Nanobody substitutions at the surface of a bacterial 8-oxo-dGTP diphosphatase

The target is 8-oxo-dGTP diphosphatase from Flavobacterium lacus, possibly one domain of the full protein, and the binder is a nanobody.

Target sequence: MLNVTCAIILFQTKILVTQRSESMKLPLKWEFPGGKLEMGESEEACIIREIKEEINLNILPLKKLSNCIHDYGSFQINLIPFVAKHISGEIHLTEHKAYQLLDKKELLSLDWAEADLPIVEEFLKLEL

Starting nanobody: QVQLQESGGGLVQAGGSLRLSCAASGNTSIIKSMGWYRQAPGKEREFVASILWNGYARYADSVKGRFTISRDNAKNTVYLQMNSLKPEDTAVYYCAVRPKGRVTPVEGGYYWGQGTQVTVSS

Co-folded model of the target and the binder:
């Protein structure tokens, strides 16, 4: 089972969401950005590193949400979500096709990757 | 599919230097980062260094200031310059490719080379 962190990034009053590229599995689906936990790496270190690498942002993790196990058939992922605050840096995508900065009420309008849906639902219930 | 070919390992005396190379071939457009891991006998494989396509590099604390990772994007090749080598650097060094995206089709989420032996004698 693959451990994968992801971040719900609070960019001022908006939420940063990213679109998977045409070359990725589940092309063009929307997701919270993140990546695979490396050997010997803590979950918080992983998400900070992944967001810097993928989007060029420095973030501060604020709250961990519930892990979400998703079955892709040939393997499973354990998606480890954090709510995080944007600290510095400008958005520069290195692997995603696109991004949006959305209000909380707009999140359900996106074509989400299936693995992310439980995380979106948990986030929508939070009073932050 | 990405295939990795390492070279440059060998025997060197403490204080010496070696330069490892790793060339990637196949579907190289999926490469997010290239890097090096090492495994000493009886120990777990550990991170050494990695580099993104844009040149941003990360190092394990144990090698900072002694090792330098670099890449030639035109050749899809990564290099590890290892200076001031110590006996505790003795290990099999593995080249690793991390593909783009949160989900990968490969076991463990990385493509691995076959490894190259580095032996540092005292």
């Amino acid at each position: 089972m693959l451990n994968v962190t992801c971040a719900i990034i609070l960019f001022q009053t908006k939420i940063l969401v990213t679109q998977r590229s045409e070359s990725m599995k589940l092309p063009l689906k929307w997701e919270f950005p993140g990546g695979k936990l490396e050997m010997g790496e803590s979950e918080e270190a992983c998400i900070i590193r992944e967001i810097k690498e993928e989007i060029n942002l420095n973030i501060l993790p604020l709250k961990k949400l519930s892990n979400c196990i998703h079955d892709y058939g040939s393997f499973q992922i354990n998606l480890i979500p954090f709510v995080a605050k944007h600290i510095s840096g400008e958005i520069h995508l290195t692997e995603h096709k696109a991004y949006q900065l959305l209000d909380k009420k707009e999140l359900l309008s996106l074509d989400w990757a299936e693995a992310d849906l439980p995380i979106v639902e948990e986030f929508l219930k939070l009073e932050l | 599919q990405v295939q990795l070919q390492e070279s440059g390992g060998g025997l060197v005396q403490a204080g010496g230097s070696l330069r490892l190379s790793c060339a990637a071939s196949g579907n190289t457009s999926i490469i997010k980062s290239m890097g090096w891991y090492r495994q000493a006998p009886g120990k777990e494989r550990e991170f050494v260094a990695s580099i993104l396509w844009n040149g941003y590099a990360r190092y394990a604390d144990s090698v900072k200031g002694r090792f330098t990772i670099s890449r030639d994007n035109a050749k899809n090749t990564v290099y590890l310059q290892m200076n001031s080598l110590k006996p505790e650097d003795t290990a099999v060094y593995y080249c690793a490719v991390r593909p783009k995206g949160r989900v990968t089709p490969v076991e463990g989420g990385y493509y691995w080379g076959q490894g190259t032996q580095v032996t540092v004698s005292s």

The site includes the target's acidic E31, E38, E50, E53, E54, E95 and D116, its basic R20, K36, R49 and K52, and its largely nonpolar V4, Y72, F75, I77 and L79. Numbering is sequential along each chain and follows no antibody scheme. All structures and outcomes are computed rather than measured, with each mutant judged by the score a structure prediction model gives its interface. Each is made from, and compared with, the working design, meaning the best one so far.

1. The mutant carrying S33T in CDR1 and Y110H in CDR3 is about level with the starting design by the score. Binder Y110 packs against target K36 and hydrogen-bonds to E38, whereas histidine only rests against E38. The new threonine grazes target E53, and binder K32 loses its salt bridge to that residue. These changes appear minor or offsetting, and neither substitution is kept.

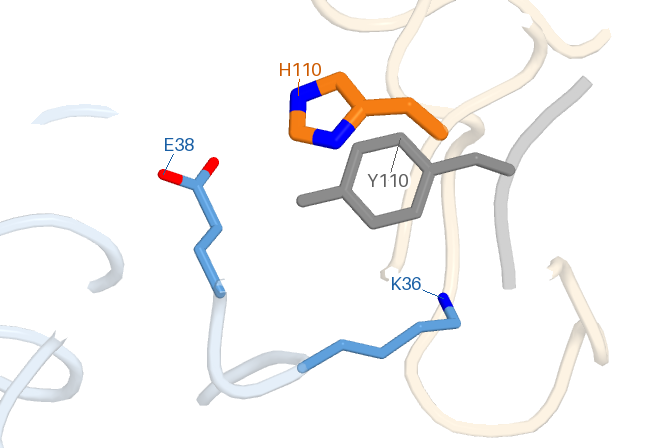
Y110H beside target K36 and E38, with the old side chain gray, the new one orange and target residues blue. Each close-up shows one of several predicted models, with close polar atoms joined by dashes; some don't hold up in repeat predictions, and the text doesn't count them.

2. Combining R58E in CDR2 with R102K in CDR3 is inferior by the score. Binder R58 forms a salt bridge with target E38. Binder R102 pairs with target E31 and D116, hydrogen-bonds to the F32 backbone and lies against V4, E31, G34 and L79. The discarded mutant has no reliable pose. Glutamate may repel E38, and lysine may poorly imitate arginine's flat, hydrogen-bonding tip, but the effects cannot be separated.

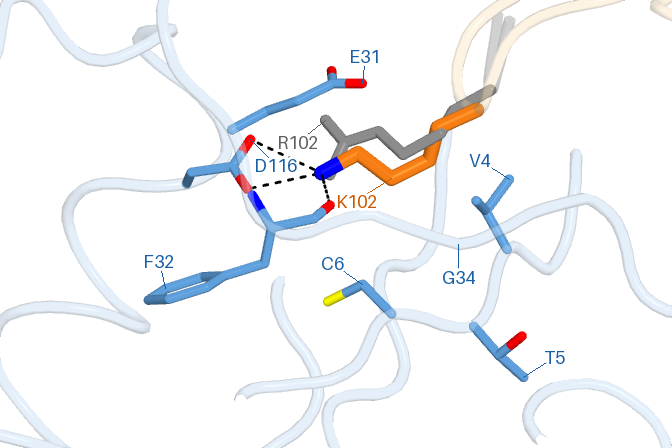
R102K among target residues including V4, E31, F32 and D116.

3. R58Y alone is inferior by the score and is dropped. Tyrosine removes a positive charge close to target R49 but cannot form the salt bridge to E38. The mutant cannot be placed with confidence, so it is only an inference that the attraction outweighs the repulsion.

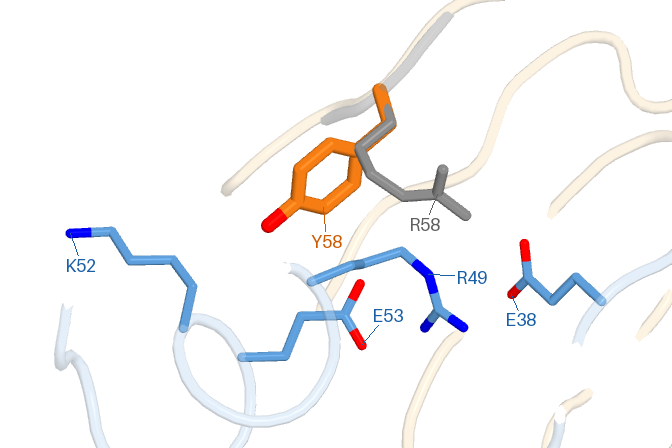
R58Y laid onto the earlier design's pose, with target E38, R49, K52 and E53.

4. With T104K and Y110W, both in CDR3, the mutant is far inferior by the score and is set aside. Binder T104 only brushes target F75, while Y110 engages target K36 and E38. Added bulk or charge may disturb the loop, but the new pose is too uncertain to explain the loss.

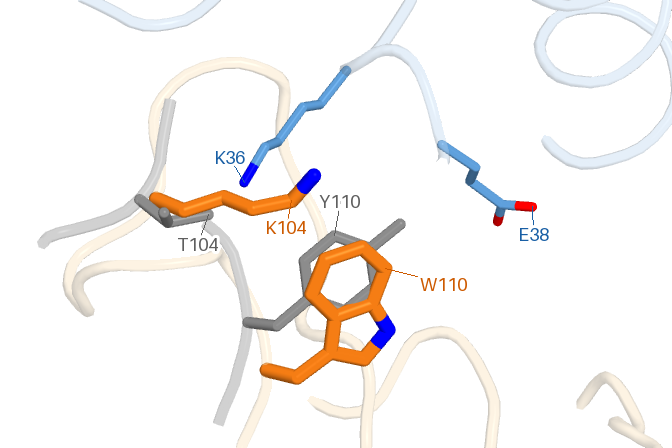
Y110W and T104K, with target K36 and E38.

5. L52G in CDR2 and V103E in CDR3 together prove superior by the score and enter the working design. Valine lies against target Y72, F75 and I77. Glutamate still packs against Y72 and I77 while adding a hydrogen bond to Y72 and a salt bridge to R20, which plausibly offset the nearby negative charge of target E31. Glycine gives up leucine's contact with target E53, and binder K32 loses its bridge there. However, binder N54 and Y56 now reach target K52, and binder P105 meets F75. Either substitution could supply the gain.

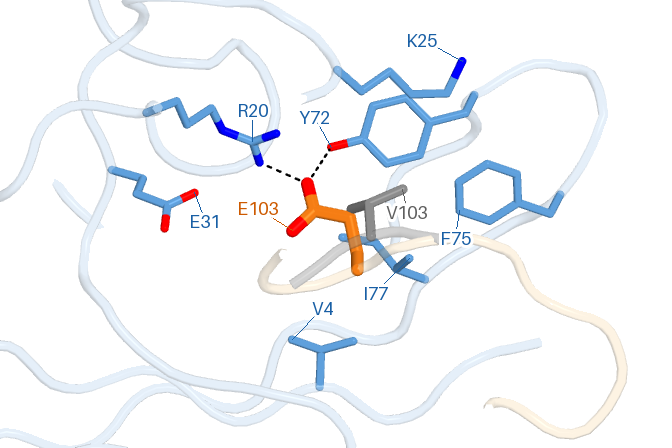
V103E with target residues including R20, E31, Y72 and I77.

6. Pairing N54F in CDR2 with R102S gives an inferior mutant by the score, and neither is retained. Phenylalanine trades a hydrogen bond to the target K52 backbone for packing against N56, H92 and T94. Serine keeps none of arginine's contacts, the pose shifts, and binder E103 parts from target Y72 and I77. Losing the arginine is a likely cause, though it is not isolated.

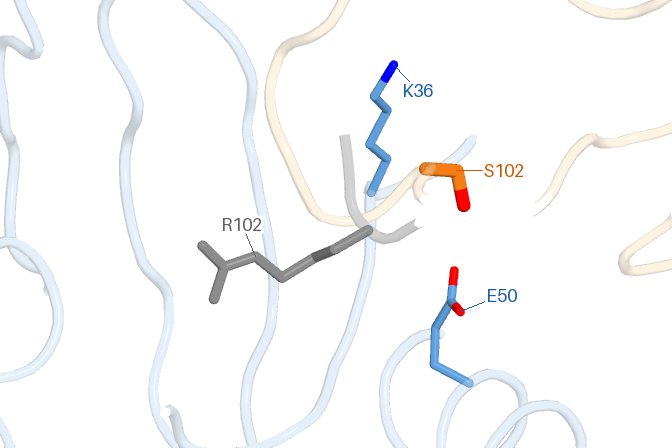
R102S with the old binder laid onto the new pose, beside target K36 and E50.

7. W53R in CDR2 with R98K in CDR3 is superior by the score, and both are carried forward. Lysine preserves the salt bridges to target E38, E50 and E53, suggesting that either basic residue suits this acidic cluster. Binder R53 touches target T94 more lightly than tryptophan does, while binder N54 gains packing against T94 and Y56 against E53. A better seated CDR2 may explain the improvement.

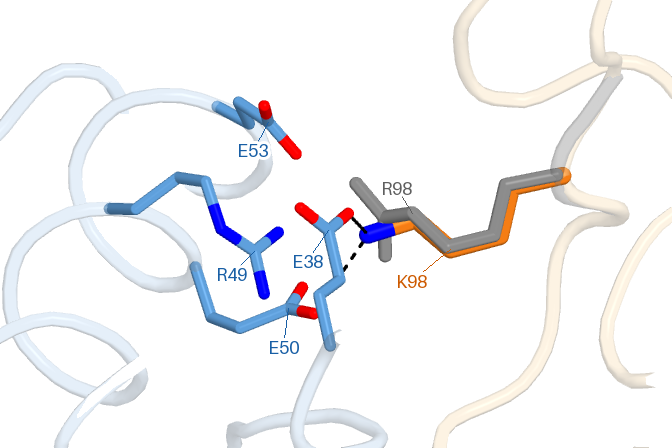
R98K beside target E38, R49, E50 and E53.

8. The mutant with Y56E and K98Y is far inferior by the score and is abandoned. Tyrosine at 98 hydrogen-bonds to target E50 and the K36 backbone and packs against K36 and E38, but the salt bridges are gone. Glutamate at 56 surrenders most of the contact with target K52 and E53, and binder N54 also disengages. The new neutral contacts apparently cannot repay the combined loss of charge pairing and CDR2 packing.

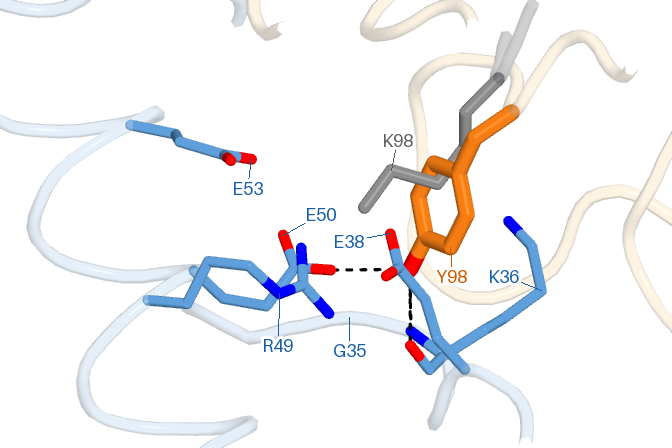
K98Y with target residues including K36, E38, E50 and E53.

9. By the score, the single CDR3 substitution K100I is superior, and it joins the working design. Both side chains pack against target E95, and lysine makes no salt bridge there, so its hydrocarbon portion may be what matters. Binder R53 also gains packing against target T94 and a hydrogen bond to its backbone, so part of the benefit may be indirect.

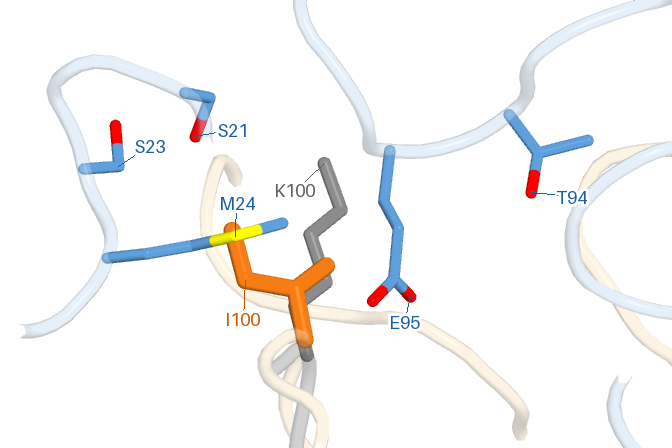
K100I near target S21, S23, M24, T94 and E95.

10. S33T on its own leaves the score essentially unchanged and is not adopted. Serine has no consistent target partner, and threonine only skims target E53. The extra methyl group seems tolerated but unproductive.

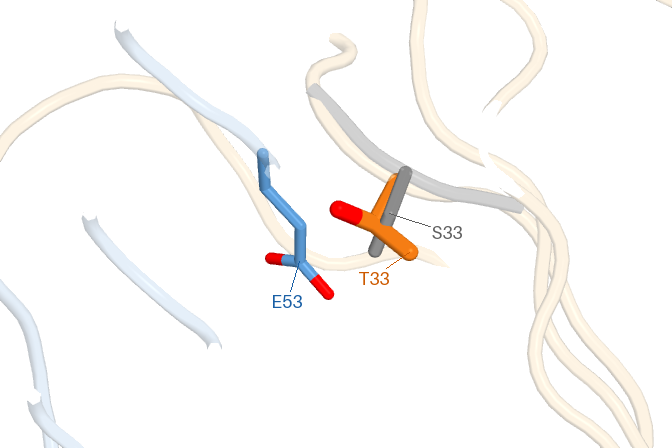
S33T beside target E53.

11. R58N together with G101H in CDR3 is far inferior by the score, so the working design stands. Binder R58 at this stage bridges to target E38 and E53 and packs against R49, whereas the shorter, neutral asparagine scarcely reaches the surface. Histidine retains glycine's backbone hydrogen bond to target E95 and adds contacts with R20, M24, E31 and K36. The loss fits the earlier replacements of R58, although crowding at 101 may contribute.

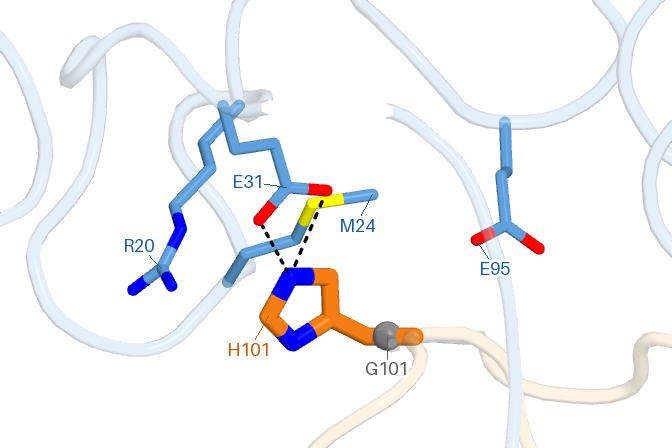
G101H among target R20, M24, E31 and E95.

12. G52A and Y110F yield a mutant that is superior by the score and becomes the working design. Alanine restores packing against target E53 with much less bulk than the original leucine. Phenylalanine exchanges tyrosine's hydrogen bond to target E38 for packing against it. The hydroxyl therefore seems dispensable, though neither substitution can be credited alone.

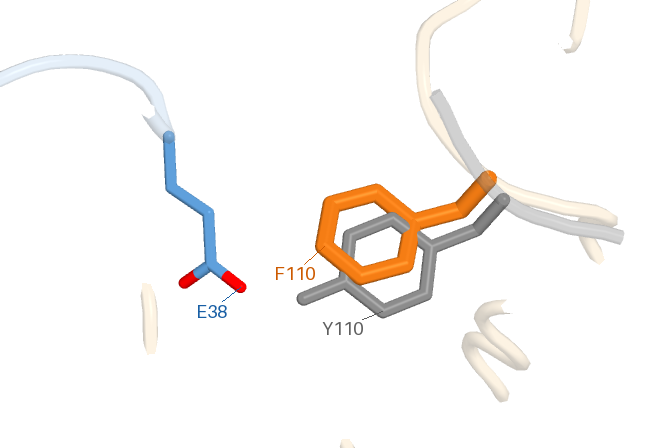
Y110F beside target E38.

13. Introducing K98R and E103I makes the mutant far inferior by the score, and both are rejected. Arginine keeps the bridge to target E38 but not those to E50 and E53. Isoleucine packs against target K25, Y72 and F75, without glutamate's polar bonds to R20 and Y72. Since arginine at 98 reaches E50 and E53 in the starting design, its fit probably depends on the surrounding residues.

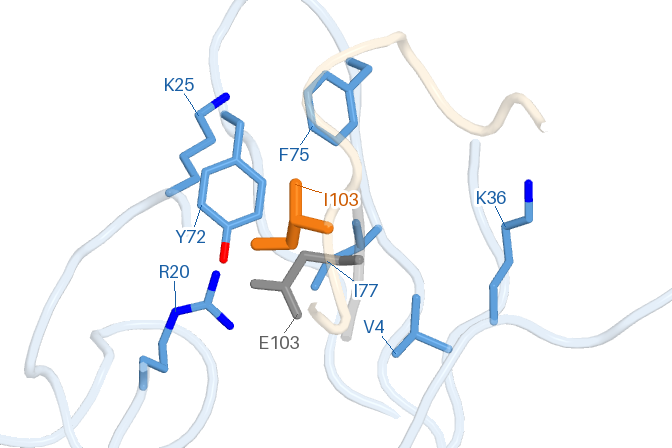
E103I with target residues including R20, K25, Y72 and F75.

14. G109Y in CDR3 is inferior by the score, and glycine stays. Glycine hardly meets target K36, while tyrosine packs against both L2 and K36. These contacts do not explain the decline; the loop may need glycine's backbone freedom.

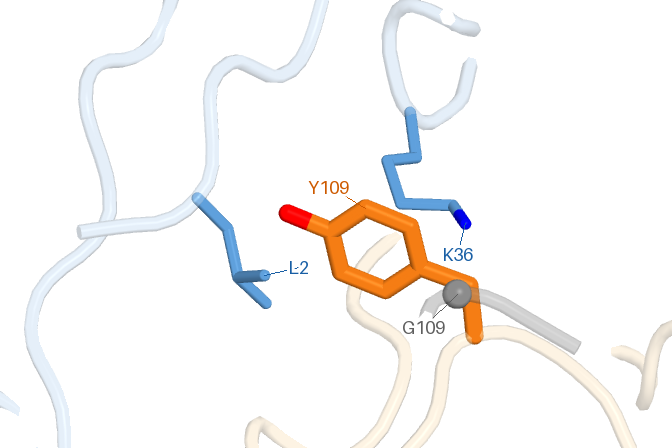
G109Y beside target L2 and K36.

15. R53H combined with R102S is far inferior by the score and is not kept. Histidine loses the hold on target T94. Serine touches only target V4, giving up the bridges to E31 and D116, while binder G101 and E103 lose their hydrogen bonds to target E95 and Y72. As in mutant 6, this suggests that R102 helps position its neighbours.

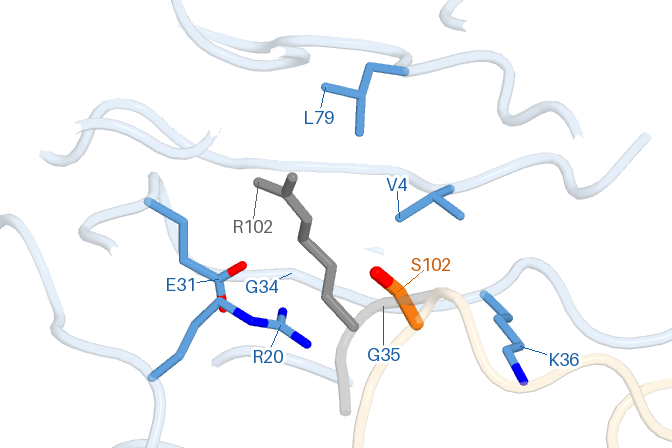
R102S among target residues including V4, E31, G34 and L79.

The best design overall is mutant 12, which is far superior to the start by the score and has a confidently predicted interface. Relative to the start, it carries L52A, W53R, R98K, K100I, V103E and Y110F.

Final nanobody: QVQLQESGGGLVQAGGSLRLSCAASGNTSIIKSMGWYRQAPGKEREFVASIARNGYARYADSVKGRFTISRDNAKNTVYLQMNSLKPEDTAVYYCAVKPIGRETPVEGGFYWGQGTQVTVSS

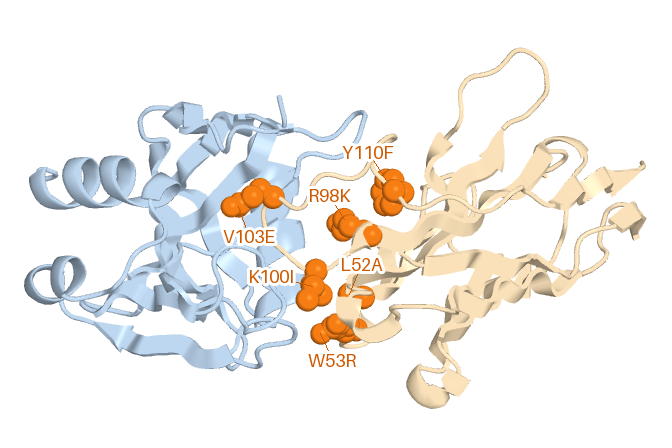
The final complex, with the target pale blue, the binder pale orange and side chains that differ from the start as orange spheres.

The predictions favor a binder that directs positive side chains at the target's carboxylates: K32 at E50, E54 and E95, R58 at E38, K98 at E38, E50 and E53, and R102 at E31 and D116. Of these binder residues, only R58 is tested alone, and K32 is never varied. Charge preference is local, however, since the favored design places glutamate at 103, by target R20 and Y72, and isoleucine at 100, even beside target E95.

Around these anchors, the predictions favor a small residue at binder position 52, R53 and N54 for hydrogen bonds to the target backbone, and aromatic packing at 56 and 110, mostly on the evidence of paired substitutions. They argue against removing the positive charge at 58, 98 or 102, making 103 nonpolar, or replacing the glycines at 101 and 109 with bulky rings, even where those rings add contacts.